Side-chain changes in a nanobody against HigA

The target was killer suppression protein HigA from Enterobacterales: MHNANENLGEKLASKLRARLSDITVADNILALPVGSPEVCFEEGEECITITLLGDKKMGFVCGNTIQPKNQDNTIDWSQVSRIRLVFIGDVK

The binder started as this nanobody: EVQLLESGGGLVQPGGSLRLSCAASGFSVSKYFMSWVRQAPGKGPEWVSGISVGDGSTYYADSVKGRFTISRDNSKNTLYLQMNSLRAEDTAVYYCAKIDVELGSGDAFAYRGQGTLVTVSS

In silico complex, binder last:
């Protein structure tokens, strides 16, 4: 009877808290054991997506003052120590 | 220097309304997922609402959905929370926040203001 979307907000808030908690204890965002971390490129900006709930993902960008880089000029996420949340949304 | 200044709190009766403001400086609210977080006395912080970069999609905790509306004015670099149909359980200090995370042991809401107190009481 009830629309599943009416319950999405509570589940979303709970998952957001849980994923942020998981992230704060991690030392390598790509090695996070939950949330299926993936590198993505949004409008030429490299980001990491973390699954929040269903098809909703959090998108983070590197927040280091000097961005650690691989030789191919992509972000070396194993050396990233700070990230900034820039979106929550469906997979892009 | 990053600063966030919340205002608009106060004492209101159940069923009443308040509009909170968050004036930001040192960064652009349009470039972050901006959030409202609240903390009731003796409780941990609770995420309330957020607004995404770009299309400005909005998200709400179930406890406030349908009653609260987040918005932003990029030209004033200001975030808002319209709170309607207030209840006693909405009593808390309200903070606006941007989420920067220091991996390892960082605080996910490390950049927030001093807060503004909302008290819902008859």
């Amino acid at each position: 009877m009830h629309n599943a979307n009416e319950n999405l907000g509570e589940k979303l808030a709970s998952k957001l808290r849980a994923r942020l908690s998981d992230i704060t204890v991690a030392d390598n965002i790509l090695a996070l054991p939950v949330g299926s971390p993936e590198v993505c490129f949004e409008e030429g900006e490299e980001c990491i997506t973390i699954t929040l709930l269903g098809d909703k993902k959090m998108g983070f960008v590197c927040g280091n003052t000097i961005q650690p880089k691989n030789q191919d000029n992509t972000i070396d996420w194993s050396q990233v120590s700070r990230i900034r949340l820039v979106f929550i949304g469906d997979v892009k | 220097e990053v600063q966030l200044l919340e205002s608009g709190g106060g004492l209101v009766q159940p069923g009443g309304s308040l509009r909170l403001s968050c004036a930001a400086s040192g960064f652009s609210v349009s470039k972050y997922f901006m959030s409202w977080v609240r903390q009731a006395p003796g409780k941990g912080p609770e995420w309330v609402s957020g607004i995404s970069v770009g299309d400005g999609s909005t998200y709400y905790a179930d406890s406030v959905k349908g009653r609260f509306t987040i918005s932003r004015d990029n030209s004033k670099n200001t975030l808002y929370l319209q709170m309607n149909s207030l209840r006693a359980e909405d009593t808390a200090v309200y903070y606006c926040a941007k989420i920067d995370v220091e991996l390892g042991s960082g605080d996910a809401f490390a950049y927030r203001g001093q807060g503004t107190l909302v008290t819902v009481s008859s």

The site combined a helical face of the target, including Leu12, Leu16, Leu20 and Ile23, with a strand running from Arg82 to Gly89. The nanobody's CDR1 and CDR2 loops met the strand, while CDR3 hydrogen-bonded along it and reached across to the helix. Numbering is sequential along each chain and follows no antibody scheme. All structures were modelled, and effects on binding were predicted from them rather than measured. Each candidate was compared with the parent sequence, the best design up to that point.

The first candidate was Val101Ile + Leu103Phe. The valine had touched target Thr24 and Ile83, and the leucine Ile23 and Ser81. The prediction was a better binder, and it became the parent sequence. Ile101 lay against target Ile23 and Thr24, while Phe103 extended into a pocket lined by Ala26 through Ile29, Val80 and Ile83. Added hydrophobic contact may have helped, though neither change could be credited alone.

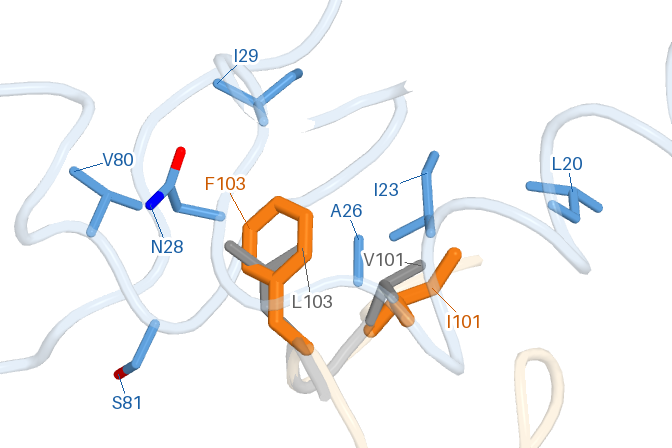
Val101Ile + Leu103Phe, with old side chains gray, new ones orange, and target residues including Ile23, Ile29 and Val80 blue. Each close-up shows one of several predicted models, with close polar atoms joined by dashes; the text goes by what most predictions agree on, which may be fewer bonds.

Phe103Pro + Gly106Lys + Ala108Val replaced that ring, a glycine hydrogen-bonded to target Thr24, and an alanine touching Leu20. Given these changes, the model expected greatly diminished binding. Pro103 reached only target Ser81, Lys106 had no stable partner, and Val108 still met Leu20. Proline lacks an amide hydrogen, which may explain the lost backbone bond to Ser81.

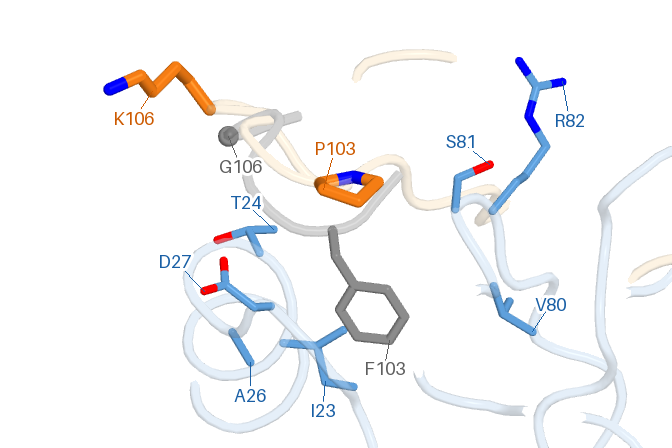
Phe103Pro and Gly106Lys near target Thr24 and Ser81.

Val53Ile + Ile99Phe + Phe103Asp altered residues touching, respectively, target Val86, Leu20 and Leu85, and the pocket. The predicted consequence for complex formation was a large loss. Ile53 and Phe99 kept their neighbours, but Asp103 retained only target Ser81. A charge at a largely nonpolar pocket was one plausible cost.

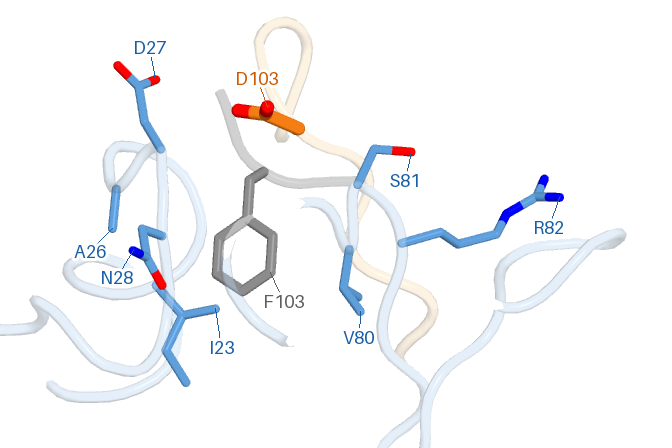
Phe103Asp near target Ile23, Asp27 and Ser81.

Phe33Asn + Gly106Leu + Tyr111Arg changed a ring lying across target Leu85 through Ile88, the glycine at Thr24, and a tyrosine bonded to Arg82. These changes were predicted to weaken binding severely. The model could not place the nanobody reliably, so there were no contacts to explain the loss.

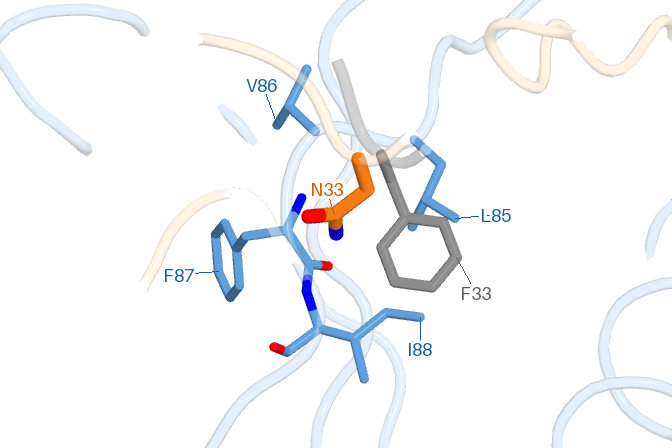
Phe33Asn with target Leu85 through Ile88.

Asp100Glu lengthened a residue that formed a salt bridge with target Arg82 and touched Arg84. The result was a better predicted binder, which was carried forward. Glu100 rested against both arginines without a salt bridge, and binder Ile101 gained contact with target Leu20. The extra reach may have let the loop settle more comfortably.

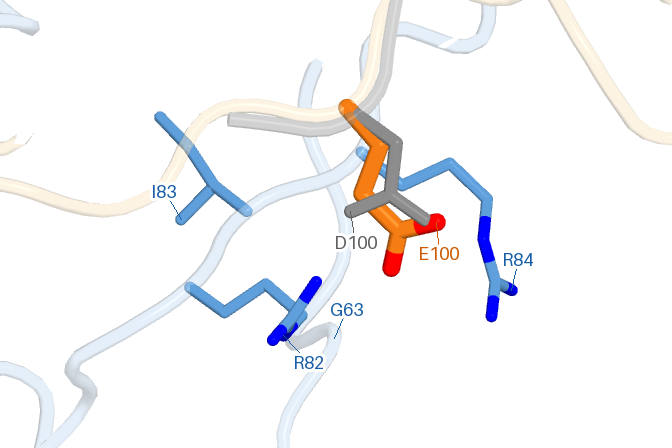
Asp100Glu beside target Arg82 and Arg84.

Ile99Phe enlarged a residue that touched target Leu85 and bonded to its backbone. Given this change, binding was expected to diminish. Phe99 added target Leu20, but binder Phe109 lost that contact, and binder Glu100 and Ile101 lost Arg84 and Thr24, respectively. The ring may have crowded its neighbours in this parent sequence.

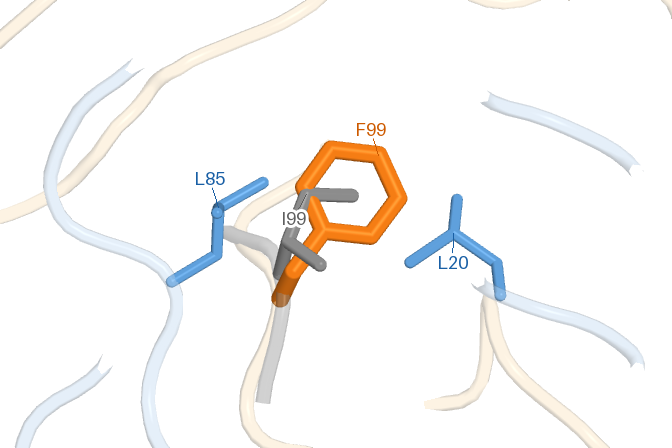
Ile99Phe beside target Leu20 and Leu85.

Phe103Asn exchanged the pocket-filling ring for a small amide. The computed effect on complex formation was a loss. Asn103 hydrogen-bonded to the backbone of target Asp27 and Val80 but no longer reached Ile23, Ile29 or Ile83. The polar bonds apparently did not repay the lost hydrophobic contact.

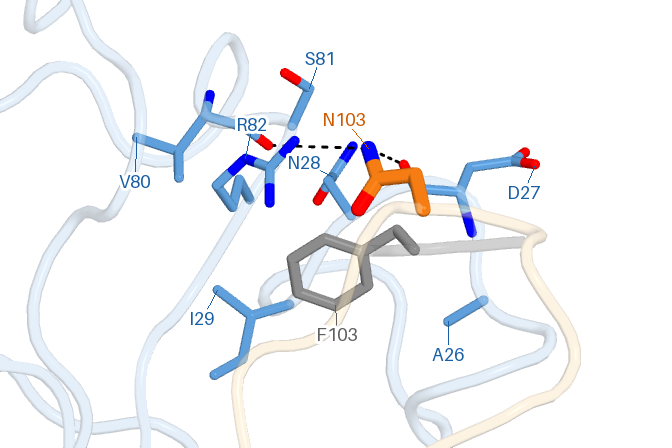
Phe103Asn near target Asp27, Val80 and Ser81.

Phe103Ile put a branched aliphatic side chain in the same pocket. This was predicted to weaken binding. Ile103 kept target Ala26, Val80 and Ile83 among its neighbours but lost Ile23, Asp27 and Ile29. Branching next to the backbone may have been a poor fit.

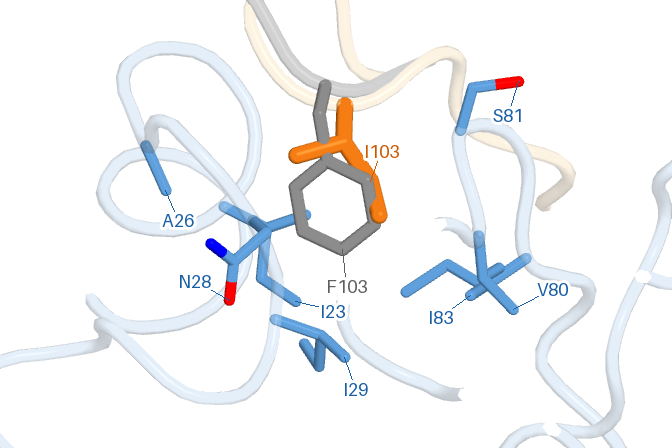
Phe103Ile among target Ile23, Val80 and Ile83.

Ile101Leu + Asp107Ala changed an isoleucine against target Leu20, Ile23 and Thr24, and an aspartate that only grazed Thr24. The prediction was a much worse binder. Leu101 traded Thr24 for target Phe60 and Ile83, and Ala107 stayed peripheral. Binder Ala108 and Phe109 both lost target Leu20, suggesting a loop disturbance that either change could have caused.

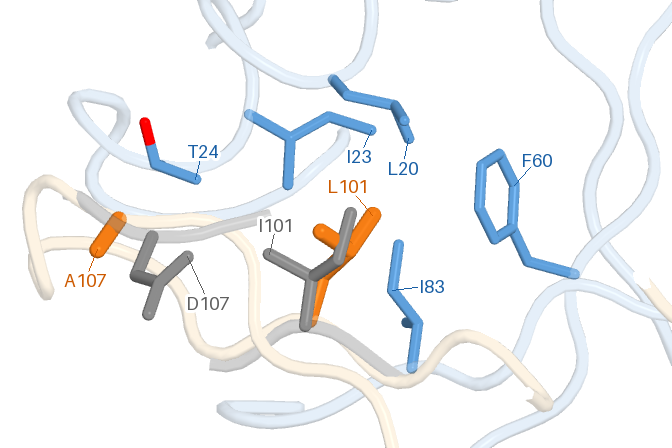
Ile101Leu + Asp107Ala near target Leu20, Thr24 and Phe60.

Phe103Gln replaced the ring between target Ile23 and Ile83 with a flexible amide. Given glutamine, the model expected reduced binding. Gln103 bonded to the backbone of target Ile23 and Ala26 but gave up Ile29, Val80 and Ile83. As with asparagine, hydrogen bonds seemed a poor substitute for nonpolar contact.

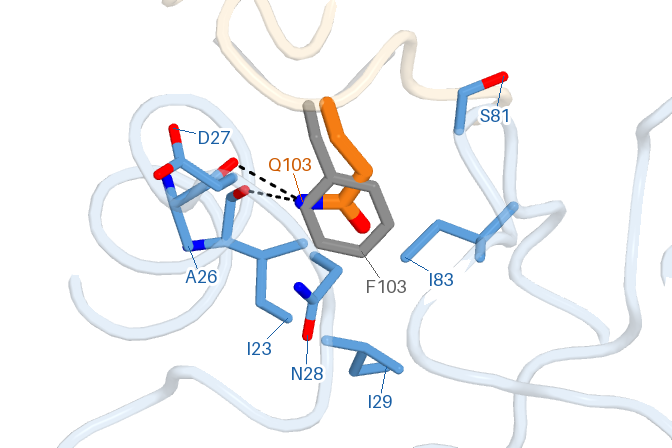
Phe103Gln near target Ile23, Ala26 and Asn28.

Val53Thr + Phe103Ile changed the valine against target Val86 along with the pocket ring. For complex formation, the predicted consequence was a large loss. Thr53 still touched and bonded to Val86, and Ile103 had the same contacts as before. Since Phe103Ile alone had cost less in the same parent sequence, threonine probably added to the damage, perhaps by placing a hydroxyl against a nonpolar side chain.

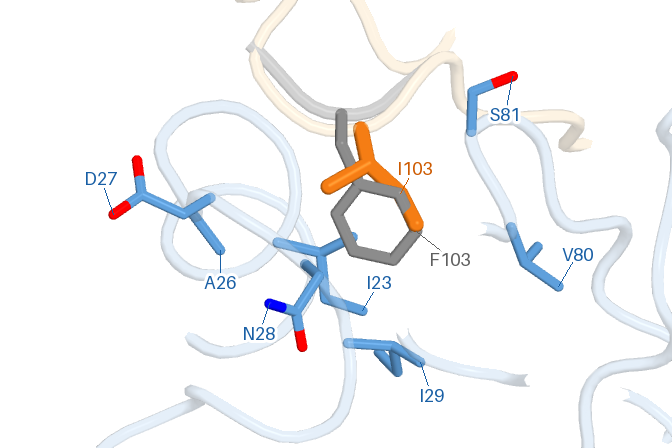
Phe103Ile near target Ala26, Asn28 and Val80.

Tyr32Leu + Ser52Asn + Ile99Phe altered a tyrosine hydrogen-bonded to target Arg84, a serine at Phe87 and Ile88, and the isoleucine at Leu85. Together they were predicted to strengthen binding, and all three entered the parent sequence. Leu32 touched Arg84 without the hydrogen bond, Asn52 kept the serine's contacts, and Phe99 added target Leu20. Binder Glu100 gained a salt bridge with Arg84, although binder Lys98 now lay near that like charge. Because Ile99Phe alone had been unfavorable, the gain probably depended on one or both of its companions.

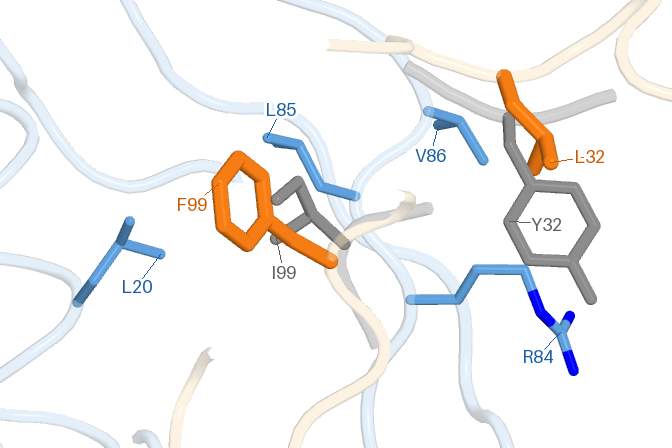
Tyr32Leu and Ile99Phe near target Leu20, Arg84 and Leu85.

Phe103Leu returned the pocket position to its starting residue. The prediction was essentially no change in binding. Leu103 held target Ile23, Ser81 and Ile83 while losing Ala26 through Ile29. The ring's wider contacts therefore seemed dispensable here, hinting that Val101Ile had mattered in the first candidate. The parent sequence kept Phe103.

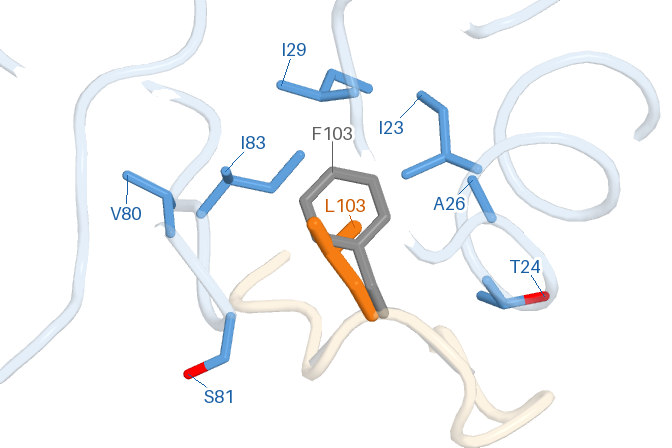
Phe103Leu among target Ile23, Ser81 and Ile83.

Phe103Tyr added a hydroxyl to the ring that touched target Ile29 and its neighbours. Given this addition, the model expected diminished binding. Tyr103 kept the pocket contacts, added target Val80 and bonded to the Ile29 backbone, but binder Gly104 lost its bond to target Ala26. Desolvating and accommodating the hydroxyl may have cost more than it returned.

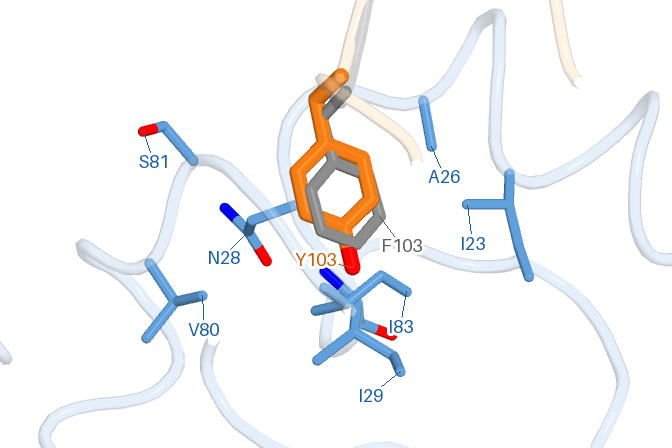
Phe103Tyr near target Ala26, Ile29 and Val80.

Ser105Arg + Gly106Lys replaced two small residues whose backbones bonded to target Thr24. The computed consequence was a large loss in complex formation. Both new residues merely brushed Thr24, and those bonds were gone. Long, positively charged side chains probably did not suit this closely fitted stretch of the loop.

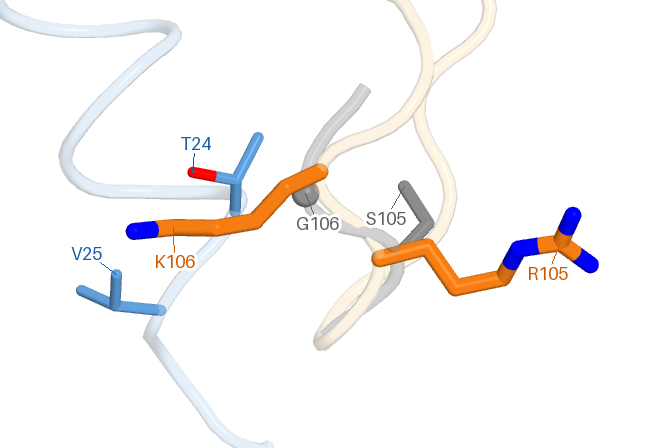
Ser105Arg + Gly106Lys beside target Thr24 and Val25.

Tyr59Ile + Glu100Ile removed a tyrosine that touched target Leu12 and bonded to Ile88, and the glutamate paired with Arg84. The pair was predicted to weaken binding. Ile59 kept only a contact with Ile88, and Ile100 touched target Arg82 and Arg84 without offsetting their charge. Either loss could have contributed.

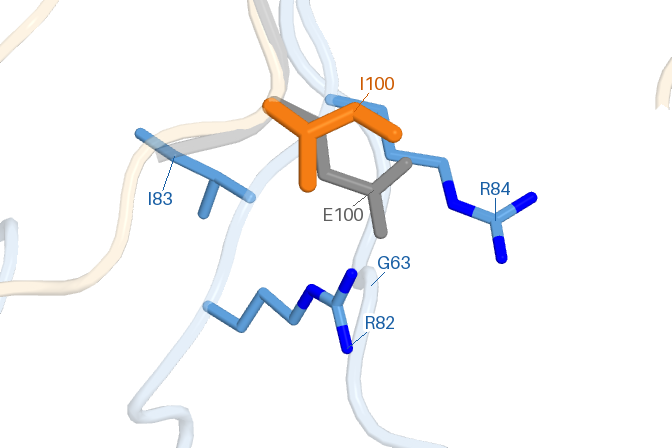
Glu100Ile beside target Arg82 and Arg84.

The best design overall carried Tyr32Leu + Ser52Asn + Ile99Phe + Asp100Glu + Val101Ile + Leu103Phe. It was predicted to bind far better than the starting nanobody, through a confidently modelled interface.

Its sequence was: EVQLLESGGGLVQPGGSLRLSCAASGFSVSKLFMSWVRQAPGKGPEWVSGINVGDGSTYYADSVKGRFTISRDNSKNTLYLQMNSLRAEDTAVYYCAKFEIEFGSGDAFAYRGQGTLVTVSS

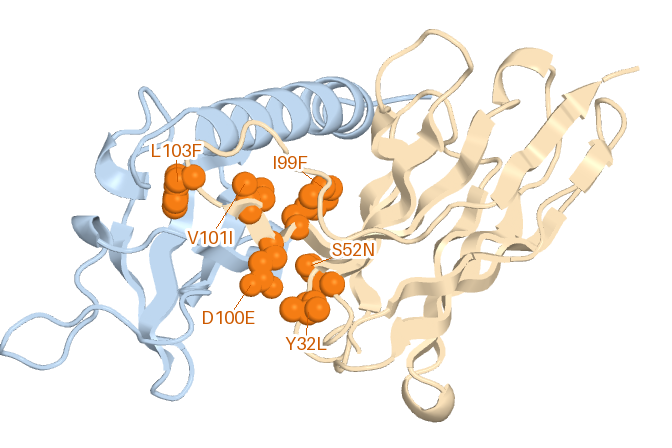
The whole final complex, with the target pale blue, the binder pale orange and the changed side chains as orange spheres.

The predictions favored a binder whose CDR3 paired with the backbone of target Ser81, Ile83 and Leu85 while presenting hydrophobic side chains to Leu20 and Ile23. That meant isoleucine at binder position 101, phenylalanine or leucine at 103, and glutamate at 100 facing the target's arginines. Small residues at binder positions 104 to 106 kept backbone bonds to target Thr24. Binder Phe33 and Tyr59 supplied aromatic contact along the strand, though neither was changed alone, and valine appeared preferable to threonine at 53. Phe99 was favored only alongside Leu32 and Asn52.

The predictions argued against amides, isoleucine or tyrosine at binder position 103, even where these added hydrogen bonds. With less certainty, because the changes came in groups, they also argued against proline or aspartate there, leucine at 101, and bulky or positively charged residues at 105 and 106.